# Reading a minibinder interface on an Xcc1710-like protein

The binder covers a target surface made of strands, loops and an adjoining helix, where exposed hydrophobic side chains lie among charged ones, notably arginines. The target is an Xcc1710-like domain-containing protein from a Gammaproteobacteria bacterium, and the binder is a 71-residue minibinder with three helices. All structures and binding effects described here are computed, and none is measured.

Target sequence: MVDSRCGGVHRRTAAHRHRKGQQAQAARTVRCGGVKLQLEAGGALTVRWWRPGELRIGKDVWREPVLLSPEEVRPWPLKEDEPVTLEHLAPLIDQQPDVIILGTGEVQRFPDHDIGGTLLVKGIGLEVMDTGAACRTYNVLASEGRAVAAALRVR

Starting binder sequence: QNPNFSDEDLFLFYNLLVRLLKENKDISPKMKKKIKKYKKAYDKFFNDPDNEKLKEEALEIMREIYLEYFQ

The two are predicted to dock like this:
């Protein structure tokens, strides 16, 4: 019986590692209430820290806005105070994620009211928050293997 | 004895514990409170990565959670 200390448990499958030519760091396992959990280093791109003006993704530091998914990071050509539009998000929309996390810099700033509704019609959730929170939320969802993308202002 | 945890362990444990908090309705109130405490400490460290005191605060809470709930 799964105990109340951990309740229902997310199981992660480590079995499908591709080992040609390179070996990723092995996942560590821990136990909670008799259930095995994997601490996964993973292959997904993740944000290791953020401060205004600097984002660390993997080993690289980014100083300009980025579009981020578990598979890639690339520059987001967004001027510092330019309002975010649906067209700015088009590269992420084309990936058909379940959710886009929008990091708005040091403080939460909501985009125009119609962006969220338009994305919802396309089956895409939108979550808006300051960039620090956005990075941490993205990391959790990416570590779950969810179809998540992030659009991040660095400042 | 406390396990030696790295910066990578802080990151991995955060992702695991926040996920547990979101999706596990059977977690005890005591465990939920500890996870939320860890989340608050780690969030501060994440935004100020050169701050060794914030790192140490997060590590201590993580060790408490690990020893009490994970072995």
């Amino acid at each position: 019986m799964v105990d109340s200390r951990c309740g229902g448990v997310h199981r992660r499958t480590a079995a499908h590692r591709h080992r040609k030519g390179q070996q990723a760091q092995a996942a560590r396992t821990v136990r909670c209430g008799g259930v095995k959990l994997q601490l996964e280093a993973g292959g997904a791109l993740t944000v290791r820290w953020w401060r205004p003006g600097e984002l660390r993704i993997g080993k690289d530091v980014w100083r300009e806005p980025v579009l981020l998914s578990p598979e890639e990071v690339r520059p987001w050509p967004l001027k510092e105070d330019e309002p975010v539009t649906l067209e700015h998000l088009a590269p992420l929309i084309d990936q058909q994620p379940d959710v886009i996390i929008l990091g708005t810099g040091e403080v939460q700033r909501f985009p125009d009211h119609d962006i969220g509704g338009t994305l919802l019609v396309k089956g895409i959730g939108l979550e808006v928050m300051d960039t620090g929170a956005a990075c941490r939320t993205y990391n959790v969802l990416a570590s779950e293997g969810r179809a998540v993308a992030a659009a991040l202002r660095v400042r | 004895q406390n396990p030696n945890f790295s910066d990578e362990d802080l990151f991995l444990f955060y992702n695991l514990l926040v996920r547990l908090l979101k999706e596990n309705k059977d977690i005890s109130p005591k465990m939920k409170k500890k996870i939320k405490k860890y989340k608050k400490a780690y969030d501060k460290f994440f935004n100020d990565p050169d701050n060794e005191k914030l790192k140490e605060e997060a590590l201590e809470i993580m060790r408490e959670i690990y020893l009490e709930y994970f072995q």

Each candidate is made by editing the baseline, the best design up to that point, and is compared with it.

## Helix 1 and its surroundings

What happens with F13Q and N24T? The binder's Phe13 rests against the target's Leu39, while loop residue Asn24 only grazes the target's Cys6 and Gly7.

Prediction: Predicted affinity falls sharply, and the baseline stays. The candidate has no reliably modelled pose. Polar glutamine may remove hydrophobic support from helix 1, though the loop edit could also contribute.

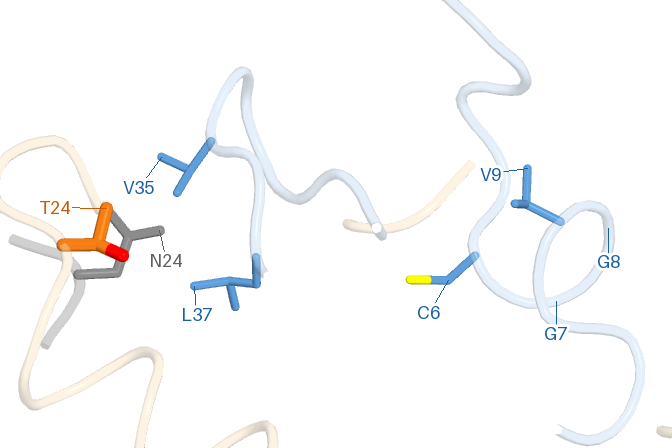
N24T near the target's Cys6 and Gly7, with the old side chain gray, the new one orange and target residues blue. In every panel, a dashed line is a polar contact in that particular model; the discussion ignores those that don't recur across predictions.

How do Y14M and Y42V fare? Tyr14 in binder helix 1 lies against the target's Arg136 and Val140, and Tyr42 brushes Arg136.

Prediction: This is a far poorer predicted binder, with no dependable placement. Flat rings suit the face of an arginine, so losing both may leave Arg136 poorly covered.

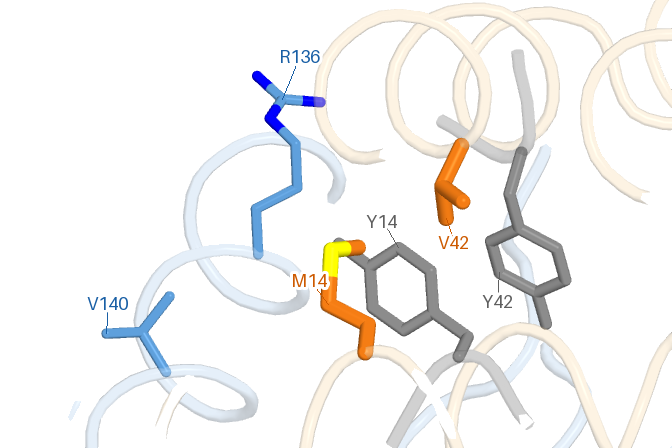
Y14M and Y42V beside the target's Arg136 and Val140.

What follows from L10M and F11I? In binder helix 1, Leu10 has no consistent contact, while Phe11 leans on the target's Thr46, Arg48 and Asn139.

Prediction: Predicted affinity rises greatly, and both edits enter the baseline. Ile11 sits against Arg48, and Met10 makes no lasting contact. The binder's Asn15 now reaches the target's Val140, while Phe13 leaves the target's Leu39. A smaller side chain at 11 may let the helix seat better, but neither edit is tested alone.

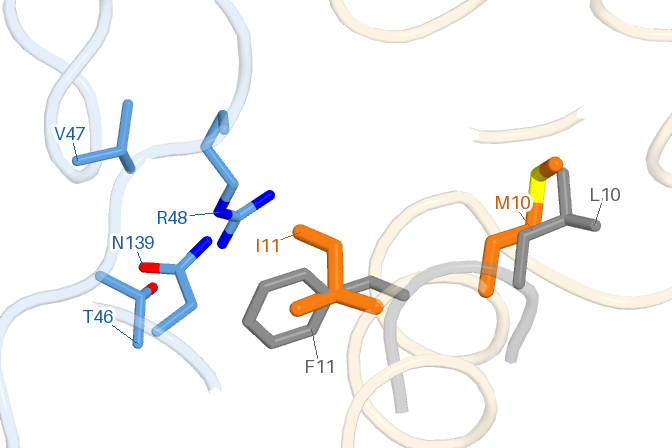
F11I and L10M with the target's Thr46, Val47, Arg48 and Asn139.

What do N15S and D48M do? The binder's Asn15 nestles against Asn139, Val140 and Ser143 on the target helix, and loop residue Asp48 skims the target's Trp50.

Prediction: The candidate is a poorer predicted binder and is set aside. Ser15 keeps only Val140, and Met48 finds no regular partner. The pose moves: binder Leu20 meets target Leu37, but binder Asn47 stops packing on Trp50, and binder Phe70 loses a backbone hydrogen bond to target Arg31. Serine may fill this site less well than asparagine.

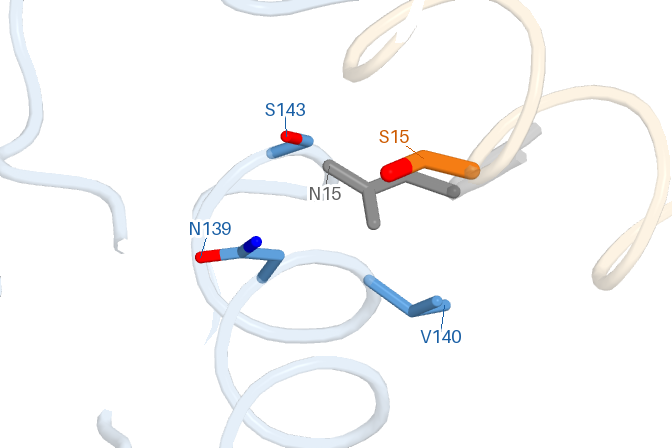
N15S facing the target's Asn139, Val140 and Ser143.

## Around the target's tryptophans and helix

What is the effect of F46L and D50P? Phe46 in binder helix 2 fits among the target's Val47, Arg48, Trp49, Cys135 and Arg136, and its backbone hydrogen-bonds to that of Trp50. The binder's Asp50 forms a salt bridge with target Arg51.

Prediction: Predicted affinity falls steeply, and no convincing pose emerges. Leucine probably underfills the ring's site, while proline removes a charge and constrains the loop. Either could be responsible.

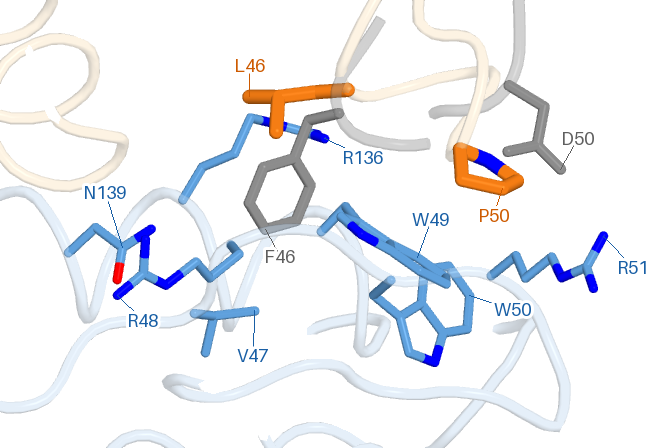
F46L and D50P beside the target's Val47 through Arg51, Arg136 and Asn139.

How does a candidate with P49M and Y66I compare? The binder's loop residue Pro49 rests on target Trp49, and Tyr66 in helix 3 lightly touches target Val30.

Prediction: It is a much poorer predicted binder. Met49 still meets Trp49, but Ile66 has no stable contact, the binder shifts, and its Phe70 loses the backbone bond to target Arg31. Proline's rigidity or tyrosine's bulk may help hold the binder in shape.

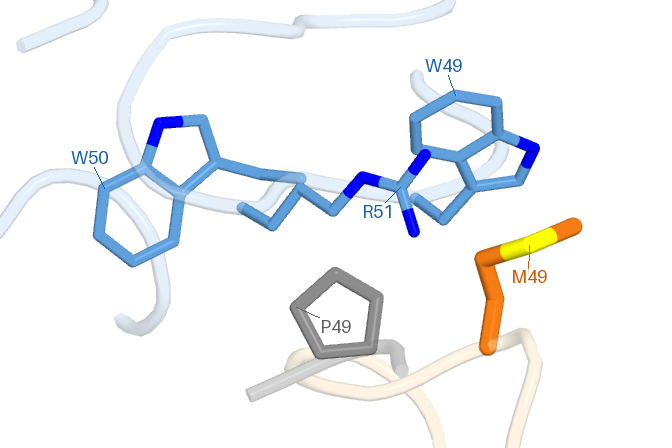
P49M next to the target's Trp49, Trp50 and Arg51.

What comes of Y14L and D43E? The binder's Tyr14 covers target Arg136 and Val140, while Asp43 in helix 2 presses against Arg136 and forms a salt bridge with it.

Prediction: There is a large fall in predicted affinity, and the pose is uncertain. Glutamate keeps the charge but adds length, and leucine stays hydrophobic but lacks a ring. The fit around Arg136 may therefore depend on shape as well as chemistry.

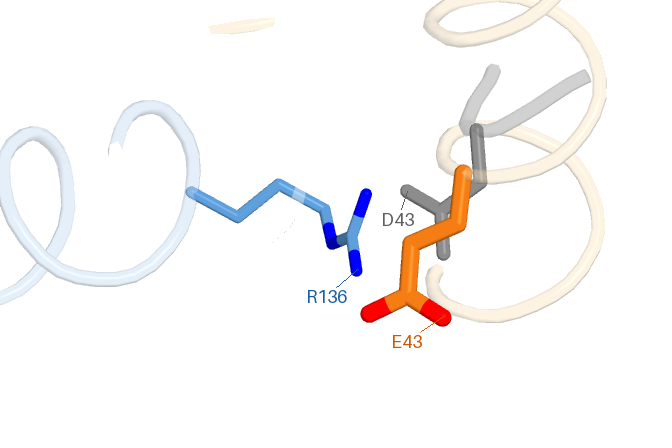
D43E beside the target's Arg136.

Where do R19Q and N47D lead? The binder's Arg19 hydrogen-bonds to target Ser143, including its backbone, and lies along Glu144. Binder Asn47 touches target Trp50 and hydrogen-bonds to Arg136.

Prediction: Predicted affinity falls a long way. Asp47 keeps Trp50 and gains a salt bridge to Arg136, but Gln19 retains only the Glu144 contact. The pose changes, and binder Phe70 loses its backbone bond to target Arg31. Losing arginine's reach and charge may cost more than the new bridge supplies.

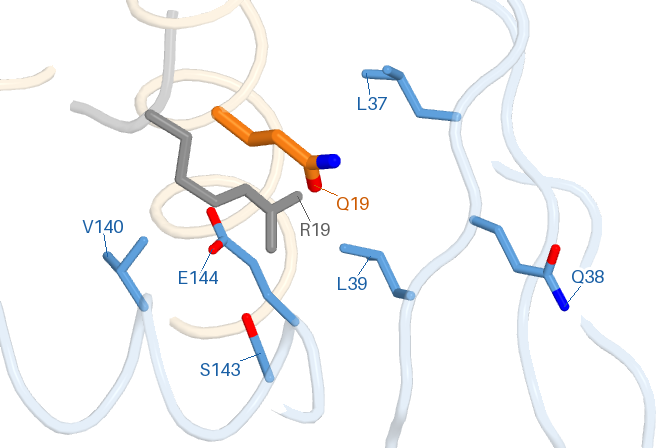
R19Q among the target's Leu37, Leu39, Val140, Ser143 and Glu144.

## The middle of helix 1

What happens with V18D and Q71L? The binder's Val18 contacts target Val140, and its terminal Gln71 just reaches target Arg31.

Prediction: The result is a far poorer predicted binder that cannot be placed with confidence. Aspartate is the likelier cause, since pressing a charge against valine strips away water without offering a polar partner.

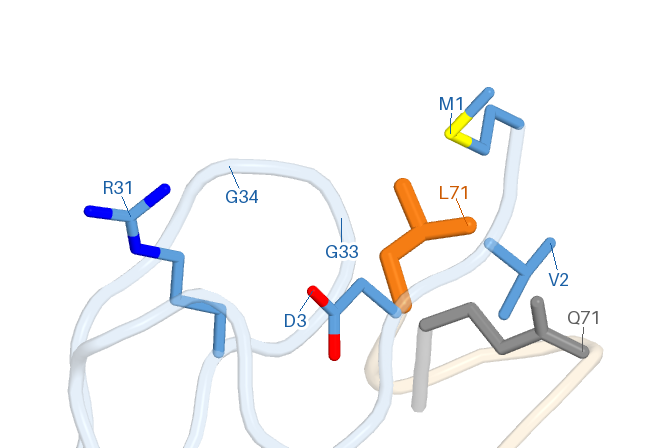
Q71L near the target's Arg31, Gly33, Gly34 and first three residues.

How do N15T and Y66V fare? The binder's Asn15 touches target Asn139, Val140 and Ser143, and Tyr66 grazes target Val30.

Prediction: Predicted affinity falls heavily. Thr15 keeps Val140 and Ser143, while Val66 has no persistent contact. In the altered pose, binder Leu20 gains target Cys32 and Leu37, but binder Leu12 leaves target Glu40. The salt bridges from binder Glu8 to target Arg48 and binder Lys22 to target Glu144 also break. Both replacements for Asn15 are shorter and may seat the helix differently, although Tyr66 is again lost in a poorer predicted binder.

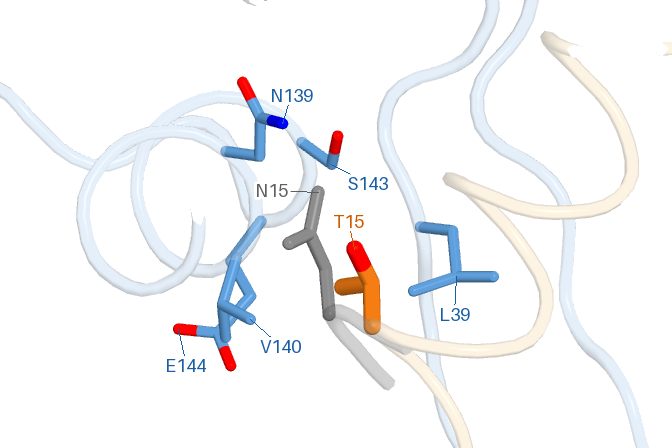
N15T with the target's Leu39, Asn139, Val140, Ser143 and Glu144.

What do Y14D and Y42Q do? The binder's Tyr14 lies on target Arg136 and Val140, with Tyr42 at the fringe of target Arg48 and Arg136.

Prediction: Once more predicted affinity falls sharply, without a trustworthy pose. Methionine, leucine and aspartate at 14 all accompany large losses. This suggests that the broad ring matters, though each comes with a second edit.

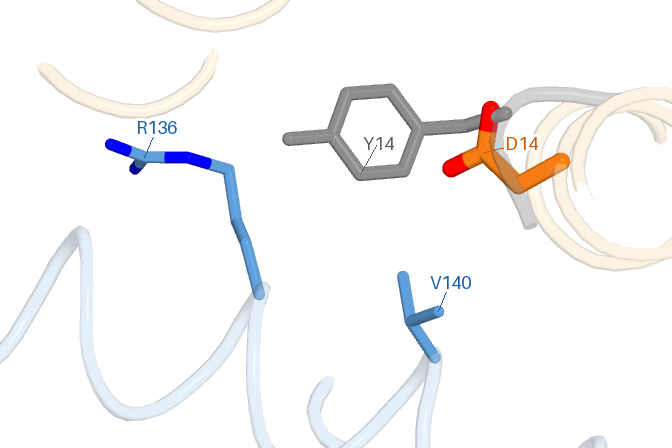
Y14D near the target's Arg136 and Val140, with the candidate superimposed on the baseline pose.

What follows from D9M and L16W? The binder's Asp9 forms a salt bridge with target Arg28, and Leu16 tucks against target Leu37 and Leu39.

Prediction: This candidate is a much poorer predicted binder, and its placement is unresolved. Methionine cannot make the salt bridge, and tryptophan may be too bulky for the leucine patch.

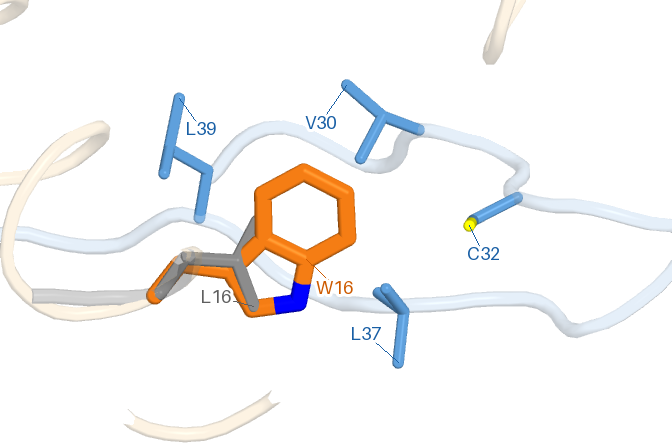
L16W near the target's Val30, Cys32, Leu37 and Leu39, with the candidate overlaid on the baseline pose.

## The charged rim and outer positions

What is the effect of I11E and N47S? The binder's Ile11 rests on target Arg48, while Asn47 touches target Trp50 and hydrogen-bonds to Arg136.

Prediction: Predicted affinity holds about level, so the baseline stays. Glu11 hydrogen-bonds to target Thr46 and takes over the Arg48 salt bridge from binder Glu8. Ser47 hydrogen-bonds to the backbone of Trp50, which binder Phe46 now also packs against. The gains and losses may roughly cancel.

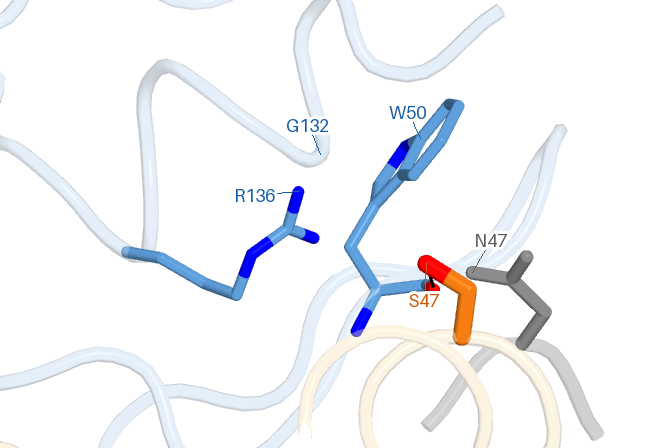
N47S beside the target's Trp50, Gly132 and Arg136.

What comes of E8D and K22R? Toward opposite ends of binder helix 1, Glu8 and Lys22 form salt bridges with target Arg48 and Glu144, respectively.

Prediction: Predicted affinity rises, and both edits join the baseline. Asp8 and Arg22 keep the same partners in a shifted pose. Aspartate is shorter and less flexible, and arginine offers more hydrogen-bond donors, so either may improve the pairing. The contacts alone do not explain the gain.

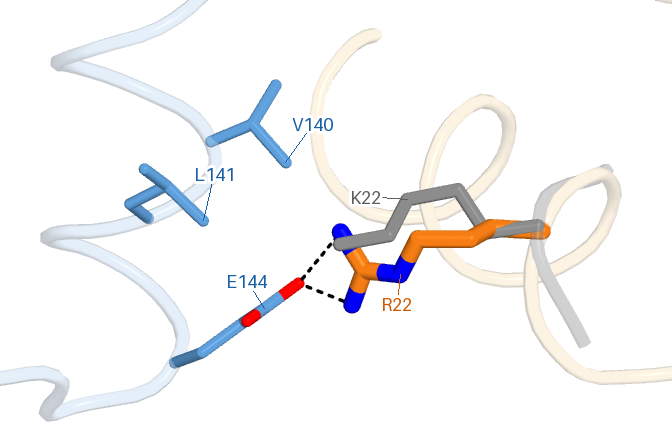
K22R near the target's Val140, Leu141 and Glu144, with the earlier binder superimposed on the candidate's pose.

Where do P3Y and D9E lead? The binder's loop residue Pro3 has no regular target contact, and Asp9 pairs with target Arg28.

Prediction: The candidate is neither a better nor a poorer predicted binder, and is not kept. Tyr3 finds no lasting partner, and Glu9 preserves the salt bridge as the pose adjusts. This site seems to accept either acid.

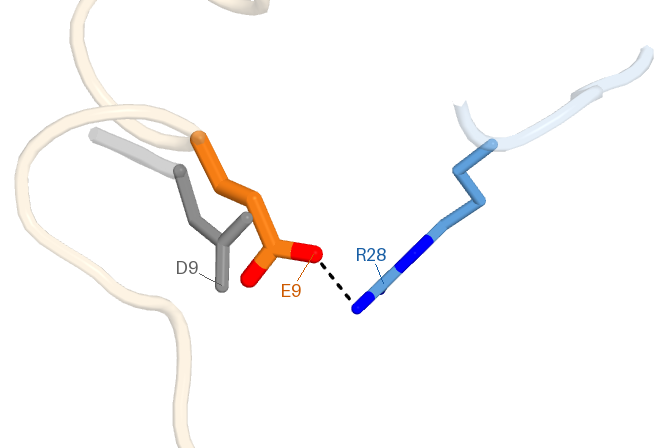
D9E facing the target's Arg28.

How do K53E and I65A fare? Lys53 and Ile65 lie in binder helix 3, neither in sustained contact with the target.

Prediction: Predicted affinity is essentially unchanged, leaving the baseline in place. Neither new residue engages the target, which probably explains the tolerance. The pose moves, with binder Tyr42 settling on target Arg136 and binder Asn15 leaving target Asn139.

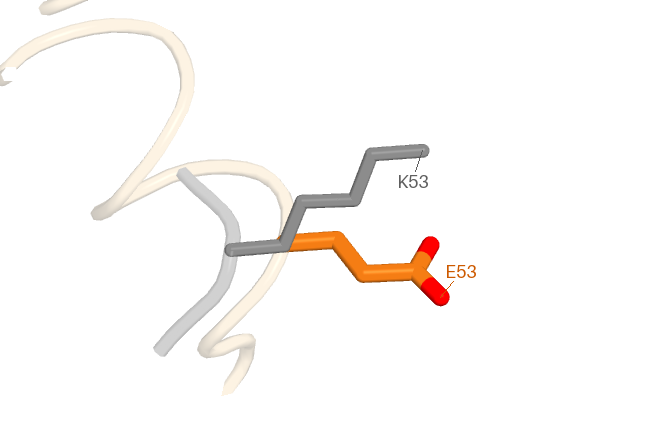
K53E, with no target residue near enough to be drawn.

What happens when P3Y is paired with I65A? Neither original binder residue consistently touches the target.

Prediction: Predicted affinity again stays about the same, and the edits are not adopted. Tyr3 and Ala65 remain without steady partners. Binder Asn15 loses target Asn139 and binder Met31 loses target Cys32, suggesting that those contacts are dispensable.

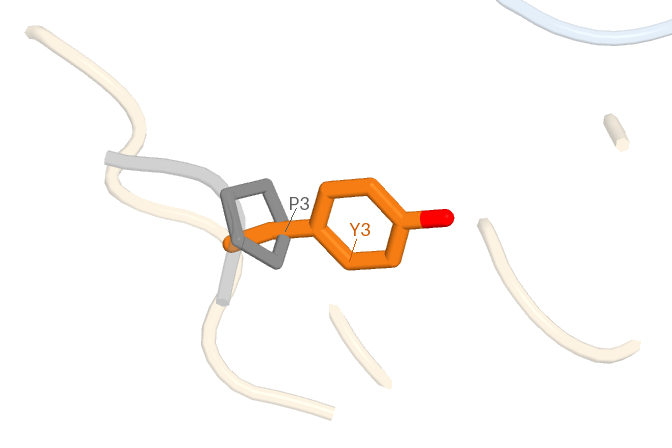
P3Y, with no target residue close enough to appear.

## What this target wants from a binder

The best design carries E8D, L10M, F11I and K22R. It is a far better predicted binder than the start, with a confidently modelled interface.

Final binder sequence: QNPNFSDDDMILFYNLLVRLLRENKDISPKMKKKIKKYKKAYDKFFNDPDNEKLKEEALEIMREIYLEYFQ

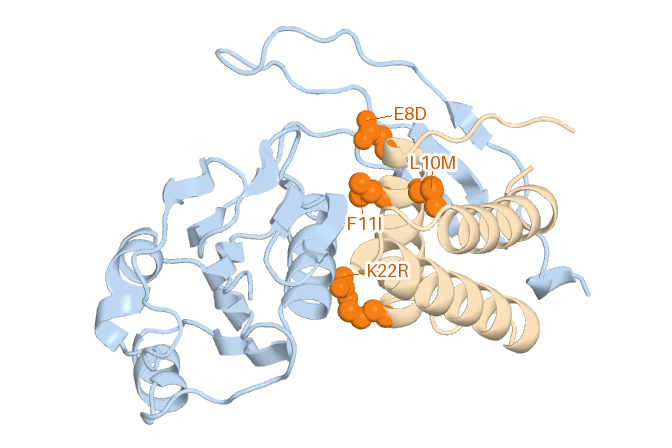
The whole final complex, with the target pale blue, the binder pale orange and side chains that differ from the start as orange spheres.

Because the edits come in pairs, preferences at single positions are inferences. At the center, the predictions favor aromatic rings: binder Tyr14 over target Arg136 and Val140, and binder Phe46 between the target's strand and helix. Binder Asp43 supplies a short acid for Arg136. Along helix 1, they favor hydrophobic Leu16 against the target's Leu37 and Leu39, and Val18 against its Val140, with Asn15 and Arg19 facing the target helix. Binder Pro49 rests on target Trp49, and binder Phe70 covers target Val30, Cys32 and Leu37.

At the rim, the predictions favor complementary charges: binder Asp8 for target Arg48, either acid at 9 for Arg28, Asp50 for Arg51, and Arg22 for Glu144. Binder position 11 accepts isoleucine, or glutamate alongside Ser47, while positions 3, 53 and 65 tolerate the edits tried.

The predictions argue against removing the central rings, shortening Asn15, enlarging Leu16 or placing a charge at 18. They also advise caution with binder Phe13, Tyr42 and Tyr66, whose replacement accompanies large predicted losses despite their limited contact with the target.